# Tuning a minibinder against a C-type lysozyme inhibitor domain

The target is a C-type lysozyme inhibitor domain-containing protein from Burkholderiaceae.

Target sequence: MKRLLACTLAMLGAQAAFAMPLTVPQIQTASTQTTRYDCKGGKSVTVLYTNTRNHQSFAALTVDGRKLLFVNVIAGSGAKYVADQYTWWTKGPQANLYDEMAAKDSSPLLADCETRKK

Starting binder: SESREELLEAYRGRQRENQEDFQEFLELLERRISGSRSPAEREELRKVEEQLQFQFIESMLEEREEFLEQMRQLEAA

Predicted structure:
């Protein structure tokens, strides 16, 4: 991946420093939406969804103190986003956060999350 | 077997670096697009931007699947 990106950057010319903060990509943003979820056990999470004009989707959220950018992937139902070992899976107003390194049948890290009403 | 923490930290480091590289490239492209007065140049740069996005997503997912497979192999050992 870095070698491909480095080759593409050479087509662009000048280089910029690599010490930039981790943020949601701004490429052709069509919409953004911040959604707050209340989850089981008194937990909550705020997710920034970004959709691009070329039909890509991202979800930015903090997991275990780290701000991560999740990318949308194909799912049989709902919307599935992945980053690191995690999966954020939404179905309508409901969502769960899974840790794919956890033992089979483990509970989600954030369970039964539901969008907070206005 | 090999430490799960070592594999996880290495993988997280690569993913963080990939994300930072992608963000940097996007910022350079978007600055050049917004500064361009040529519709043809802007169209070309948007195609490059889209290609970078696809490359980032493909690489991120490929590396993630490889990492998860490595973790499953450690668990089975």
């Amino acid at each position: 991946m870095k070698r491909l990106l480095a080759c593409t950057l050479a087509m662009l010319g000048a280089q910029a420093a690599f010490a930039m903060p981790l943020t949601v990509p701004q490429i052709q943003t069509a919409s953004t939406q911040t959604t707050r979820y209340d989850c089981k056990g008194g937990k909550s999470v705020t997710v920034l969804y970004t959709n691009t004009r070329n039909h890509q989707s991202f979800a930015a959220l903090t997991v275990d103190g780290r701000k991560l950018l999740f990318v949308n992937v194909i799912a049989g139902s709902g919307a599935k986003y992945v980053a690191d070992q995690y999966t954020w899976w939404t179905k309508g107003p409901q969502a769960n956060l899974y840790d794919e390194m956890a033992a089979k049948d483990s509970s989600p890290l954030l369970a039964d999350c539901e969008t907070r009403k206005k | 077997s090999e430490s799960r923490e070592e594999l996880l930290e290495a993988y997280r480091g690569r993913q963080r670096e990939n994300q930072e590289d992608f963000q940097e490239f996007l910022e350079l492209l978007e600055r050049r697009i917004s500064g361009s007065r040529s519709p043809a140049e802007r169209e070309e740069l948007r195609k490059v931007e889209e290609q970078l996005q696809f490359q980032f997503i493909e690489s991120m997912l490929e590396e993630r699947e490889e990492f998860l497979e490595q973790m499953r192999q450690l668990e089975a050992a």

Nothing was measured in the lab, so every structure and binding outcome here is a computed prediction.

## 1. L8M, L61W, L68K

The binder's Leu8, in helix 1, grazed target Gln85 and Met101. In helix 2, Leu61 rested on target Val71 and Val73, and Leu68 on Gln85 and Glu100. Together, the edits were a large setback for predicted binding, and the starting binder remained the working design. The mutant could not be placed reliably. Tryptophan may have been too bulky for the valine patch, but no edit was tested alone.

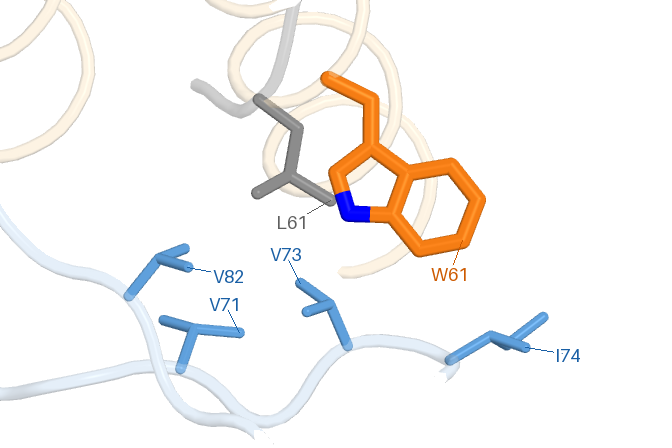
L61W near target Val71, Val73, Ile74 and Val82, with the old side chain gray, the new one orange and target residues blue. Dashes in these pictures mark polar contacts in a single prediction; only those that persist from model to model count as bonds in the text.

## 2. Y11L, E49F, I57T, R64E

In helix 1, Tyr11 lay against target Asp84. In helix 2, Glu49 touched target Ile27, and Ile57 touched Gln56 and Phe58. Arg64 leaned on target Val82 and Asp84 and hydrogen-bonded to Thr87 and the backbone of Asp84 and Tyr86. Modelled engagement fell far below the working design's. The binder sat differently, with Leu11 on target Leu22 and the other three new residues lacking stable partners. Losing hydrophobic and polar anchors together probably explained the move.

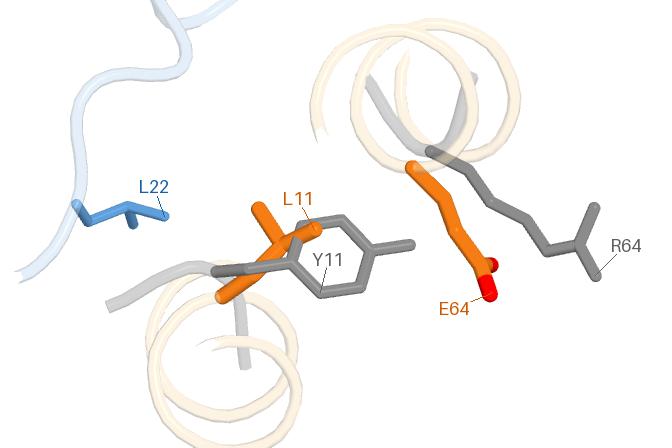
R64E and Y11L with target Leu22, the old binder overlaid on the new pose.

## 3. E50D

Glu50, in helix 2, touched and hydrogen-bonded to target Asn54. Once it was shortened to aspartate, the predicted interaction was strengthened, and this became the working design. The pose shifted, and Asp50 kept those contacts while adding a hydrogen bond to target Gln28. The shorter side chain may have held the same charge in a better position between the two amides.

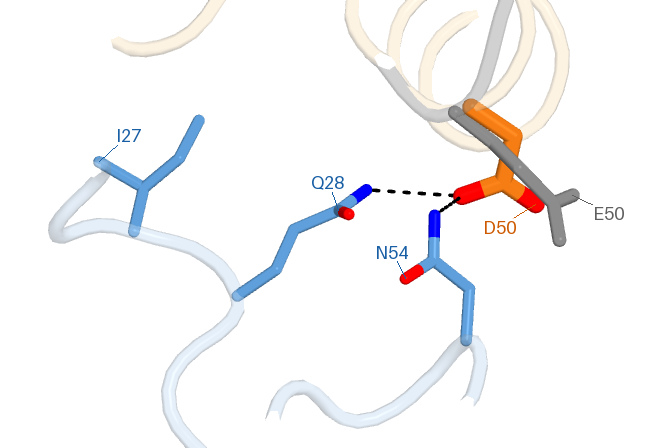
E50D with target Ile27, Gln28 and Asn54.

## 4. L8Y, Q23L

Both sites were in helix 1, where Leu8 brushed target Gln85 and Gln23 hydrogen-bonded to target Thr23. Introducing the pair increased predicted affinity, and both were carried forward. In a shifted pose, Tyr8 lay against target Arg66 and Asp84 and hydrogen-bonded to both, while Leu23 only skimmed Met20 and Pro25. Tyrosine's ring and hydroxyl suit such a polar surface and offered the likelier explanation, though the edits were never separated.

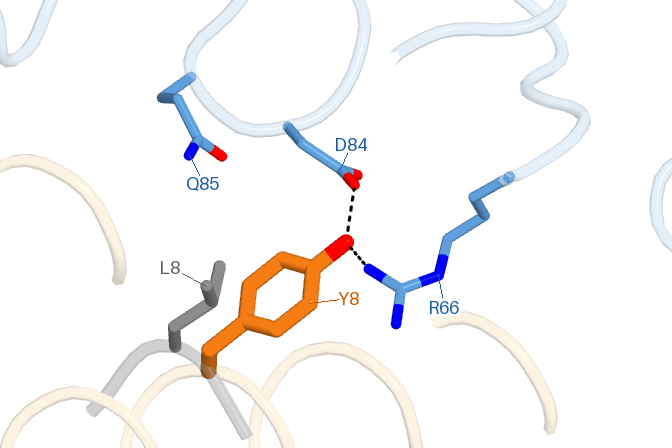
L8Y with target Arg66, Asp84 and Gln85.

## 5. R64Q

The binder's Arg64 rested on target Val82 and Asp84 and hydrogen-bonded to the Asp84 backbone. Judged against the working design, glutamine conferred greatly diminished predicted binding. No dependable pose emerged. This single edit showed that the position mattered: glutamine can donate hydrogen bonds, but presumably could not replace arginine's reach and broad, charged guanidinium group.

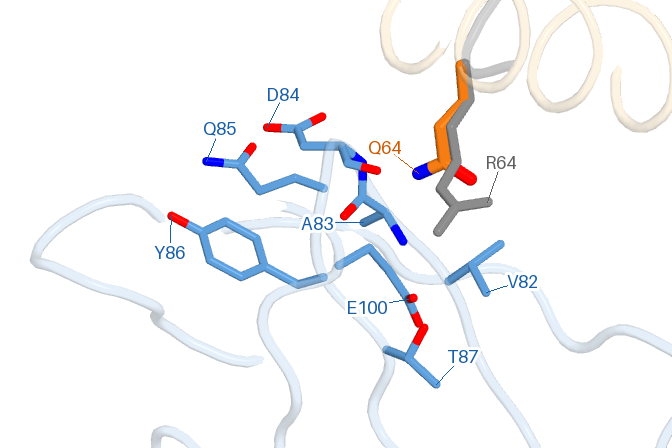
R64Q overlaid on the earlier pose, near target Val82, Asp84, Tyr86 and Thr87.

## 6. L23R, Q55R, L68A, M71F

Leu23 skimmed target Met20 and Pro25. In helix 2, Gln55 grazed target Leu5, Leu68 contacted Gln85 and Met101, and Met71 contacted Met101. The mutant was predicted to be a far worse binder. The pose shifted, Arg23 hydrogen-bonded to the target's Lys67 backbone, and Phe71 stayed on Met101. Arg55 and Ala68 had no lasting contacts, and the binder's Tyr8 and Tyr11 lost hydrogen bonds to target Asp84. Removing leucine's bulk at 68 may have contributed.

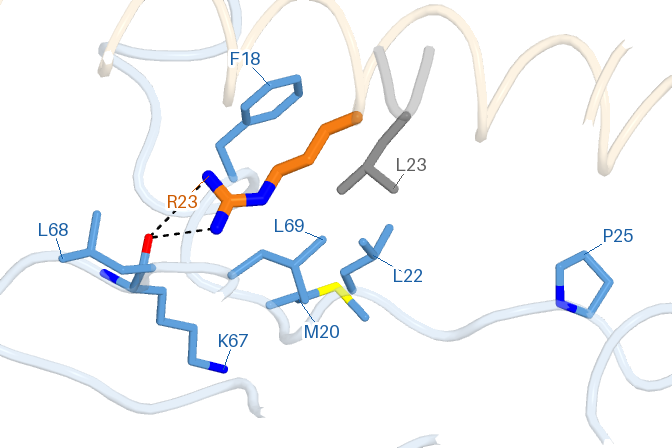
L23R with target Met20, Pro25, Lys67 and Leu69.

## 7. Q53H, R64K, R72W

Along helix 2, Gln53 hydrogen-bonded to target Asn54 and touched Gln56, Arg64 held Val82 and Asp84, and Arg72 just reached Met101. These edits were a severe setback for computed binding, leaving no trustworthy placement. Lysine kept the charge at 64 but lacked arginine's flat array of hydrogen-bond donors, a plausible cause that the other edits prevented confirming.

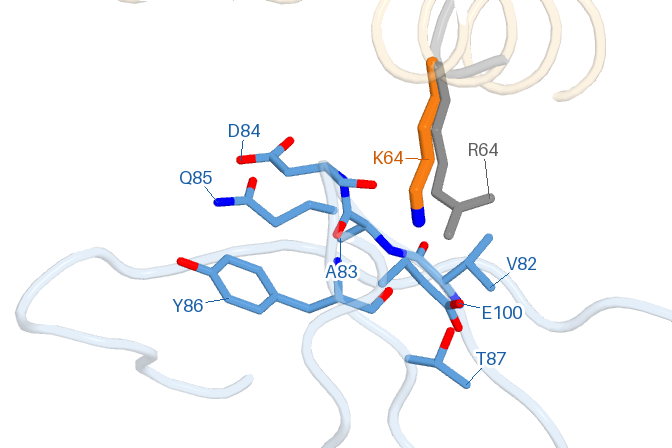
R64K overlaid on the earlier pose, near target Val82, Asp84, Tyr86 and Thr87.

## 8. E30D

Glu30, in helix 1, lay against target Ile27. With aspartate, predicted engagement was comparable to that of the working design, which stayed unchanged. Asp30 still reached Ile27, suggesting that the extra methylene mattered little. Elsewhere, the binder's Leu26 left Ile27 and its Tyr11 lost a hydrogen bond to the target's Asp84 backbone, at no evident cost.

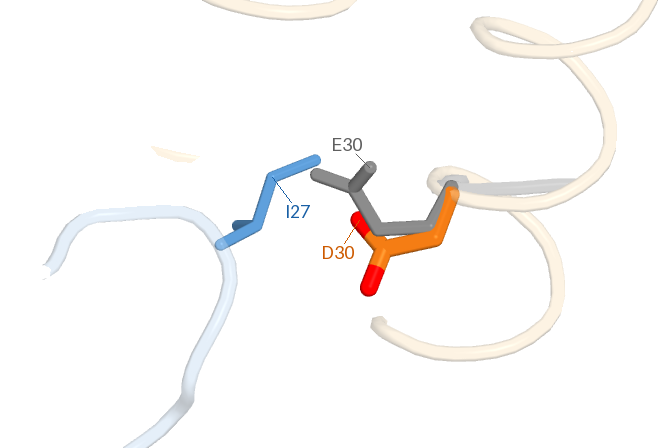
E30D with target Ile27, the old binder overlaid on the new pose.

## 9. E9Q, E30K, D50E, L61P

In helix 1, Glu9 grazed target Arg66 and Glu30 touched Ile27. In helix 2, Asp50 hydrogen-bonded to target Asn54, and Leu61 covered Val71 and Val73. Once all four were changed, the modelled interaction was badly undermined. In a shifted pose, Gln9 and Glu50 had no stable partners, Lys30 met target Gln26, and Pro61 kept only Val73. Proline probably strained the helix, and the mutant also undid the earlier gain from E50D.

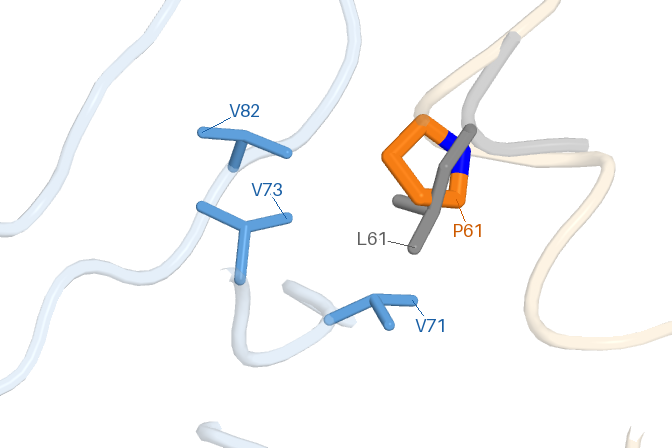
L61P with target Val71, Val73 and Val82, the old binder overlaid on the new pose.

## 10. D21E, L23I, F54N

In helix 1, Asp21 brushed target Lys2, and Leu23 brushed Met20 and Pro25. Phe54, in helix 2, had no consistent target contact by this point. Introducing the three raised predicted affinity, giving a new working design. The binder's Asn54 hydrogen-bonded to target Gln56, Ile23 grazed Pro21 and Thr23, and Glu21 had no stable partner. As the pose shifted, Tyr8 moved from target Asp84 to Gln85 and Met101. Trading an idle ring for an amide partner plausibly helped, though F54N was not isolated.

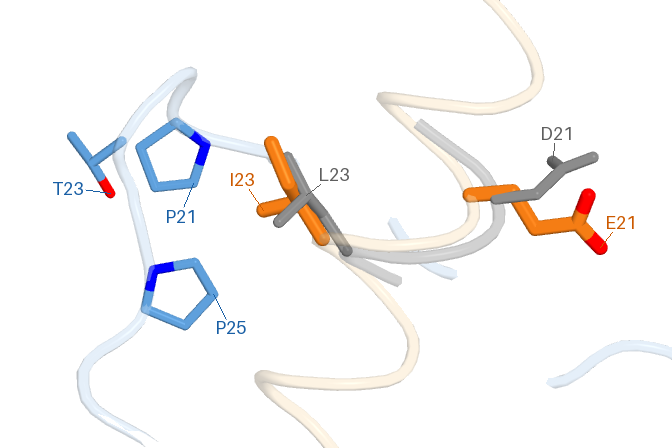
L23I and D21E with target Pro21, Thr23 and Pro25, the old binder overlaid on the new pose.

## 11. E49W, I57F

In helix 2, Glu49 touched and hydrogen-bonded to target Gln28, while Ile57 nestled against Gln56, Phe58 and Val71. Against the working design, the pair conferred much weaker predicted binding, with no reliable pose. Phenylalanine may have crowded a site that isoleucine already filled, and tryptophan removed the carboxylate that bonded to Gln28.

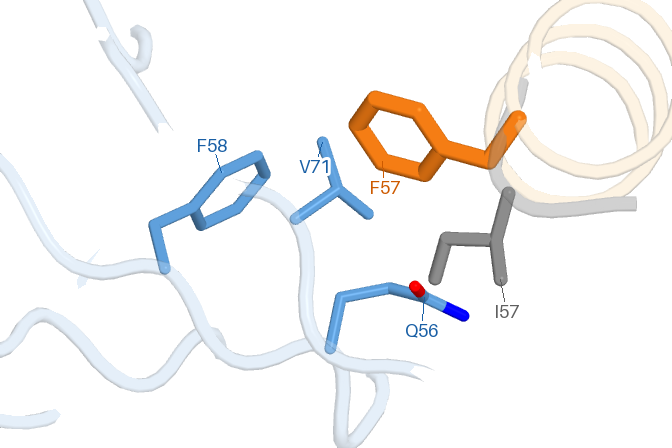
I57F with target Gln56, Phe58 and Val71.

## 12. R12Y, E24D, R64E

In helix 1, Arg12 formed a salt bridge with target Asp84 while lying against the like-charged Arg66, and Glu24 had no regular contact. Arg64 hydrogen-bonded to target Thr87 and the Asp84 and Tyr86 backbone. The prediction was a much poorer binder, and its placement was uncertain. Both arginines near target Asp84 were gone, and a charged glutamate could not donate hydrogen bonds to backbone carbonyls, which likely contributed.

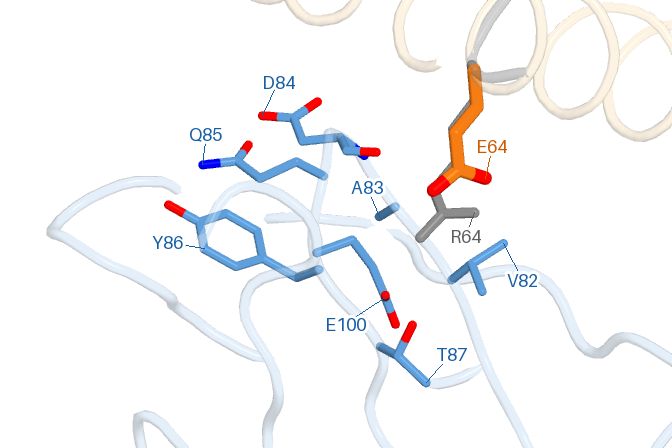
R64E overlaid on the earlier pose, near target Val82, Asp84, Tyr86 and Thr87.

## 13. Q19F, E30W, E49T

Gln19, in helix 1, lay on target Leu68 and Leu69 and hydrogen-bonded to the backbone of Lys67 and Leu69. Glu30 touched target Ile27, and Glu49 bonded to Gln28. The combination was a major setback for predicted binding and yielded no credible pose. An amide can pair with a strand's exposed backbone and phenylalanine cannot, so Q19F was a reasonable but unproven suspect.

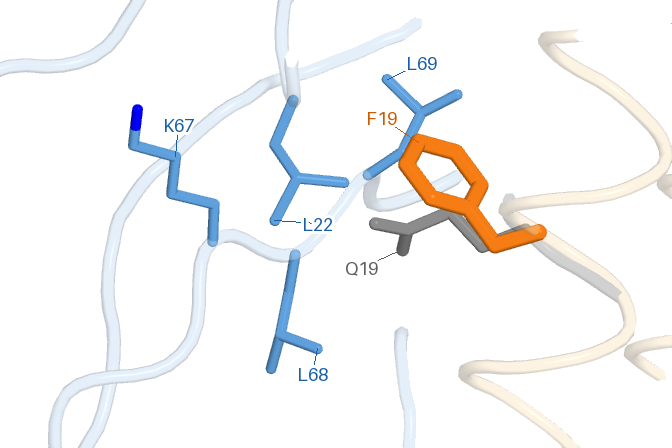
Q19F overlaid on the earlier pose, near target Leu22, Lys67, Leu68 and Leu69.

## 14. M60F, R64K

Met60, one turn from Arg64 in helix 2, contacted target Val71 and Ala83, while Arg64 held the stretch from Val82 to Thr87. Computed engagement was sharply reduced, and the binder found no convincing position. Lysine again seemed a poor substitute for arginine, although a rigid ring at 60 could also have obstructed the fit.

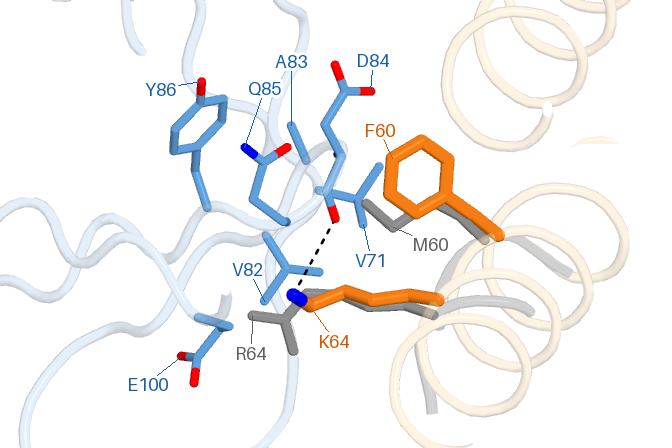
R64K and M60F with target Val71, Val82, Ala83, Asp84 and Tyr86.

## 15. R16D, K47Q, M60A, M71F

Arg16, in helix 1, sat near the like-charged target Arg66. In helix 2, Lys47 had no stable partner, Met60 touched target Val71 and Ala83, and Met71 touched Met101. With these edits, the predicted interaction was strengthened, and the mutant became the working design.

Asp16 formed a salt bridge with target Arg66, despite lying near Asp84. Gln47 grazed target Arg53, Ala60 lost its contacts, and Phe71 rested on Met101. The pose shifted, and the binder's Glu43 gained a salt bridge with target Arg53, while Asp50 traded its hydrogen bonds for contact with that arginine. Turning repulsion into attraction at 16 probably helped, but the credit belonged to the whole set.

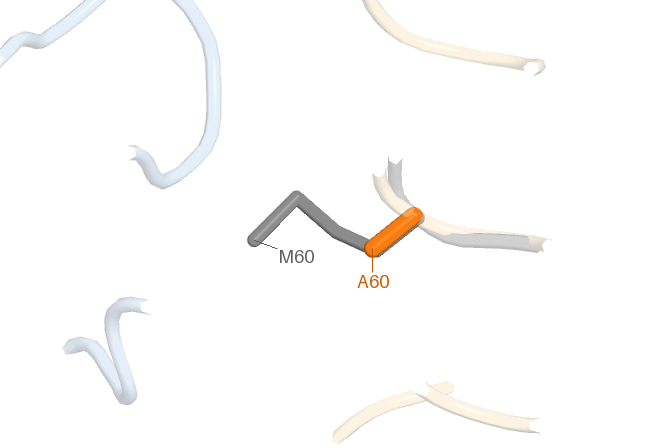
M60A, the old binder overlaid on the new pose, with no target residue close enough to draw.

## 16. F22Y, I57V, R64H

Phe22, in helix 1, lay on target Phe58 and Leu69, and Ile57 on Gln56, Phe58 and Val71. Arg64 touched target Val82 and bonded to Asp84, Tyr86 and Thr87. Introducing the edits greatly decreased predicted affinity. In a shifted pose, Tyr22 left target Phe58 and hydrogen-bonded to Gln28, while Val57 kept the same partners. His64 touched target Val82 and Gln85 but retained only the Asp84 backbone bond, and the Glu43 salt bridge disappeared. Histidine was probably too short to replace arginine's network.

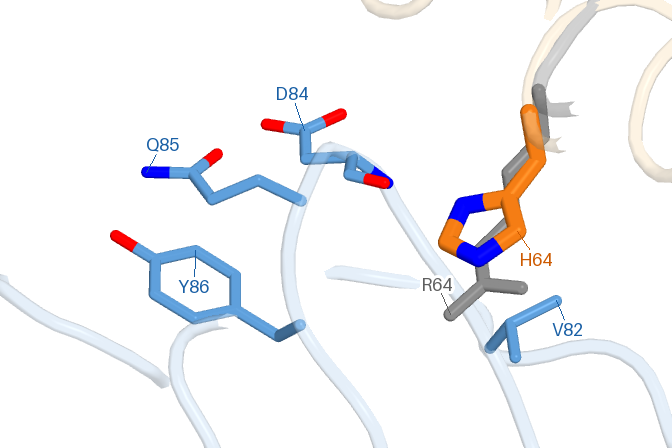
R64H with target Val82, Asp84, Gln85 and Tyr86, the old binder overlaid on the new pose.

## What this target wants from a binder

The best design was mutant 15, carrying L8Y, R16D, D21E, Q23I, K47Q, E50D, F54N, M60A and M71F. It was predicted to bind far better than the starting binder, with a confidently modelled interface.

Final sequence: SESREELYEAYRGRQDENQEEFIEFLELLERRISGSRSPAEREELRQVEDQLQNQFIESALEEREEFLEQFRQLEAA

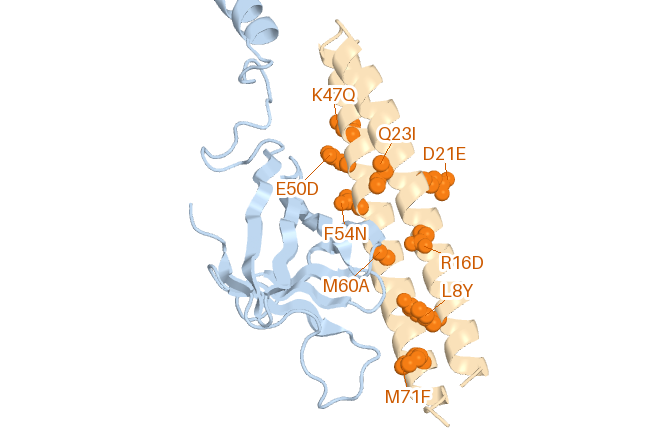
The final complex, with the target pale blue, the binder pale orange and side chains that differ from the start as orange spheres.

The predictions most clearly favored arginine at binder position 64, bonding to target Thr87 and the Asp84 and Tyr86 backbone. Every mutant replacing it fared far worse, though only glutamine was tested alone.

They also favored hydrophobic binder residues Phe22, Phe56, Ile57 and Leu61 over target Phe58, Leu69, Val71 and Val73, with Phe67 and Phe71 on Met101 and Leu68 against Glu100. Around this core, the model preferred matched polar groups: Tyr8 at target Gln85, Tyr11 at Asp84, Gln19 along the Lys67 and Leu69 backbone, and the binder's Asn54 at target Asn54 and Gln56. Acidic Asp16 faced target Arg66, Glu43 and Asp50 faced Arg53, and basic Arg72 paired with Glu100.

On evidence from combined edits, the predictions argued against larger aromatics at 57, 60 or 61, proline within helix 2, and giving up Gln19 or Leu68.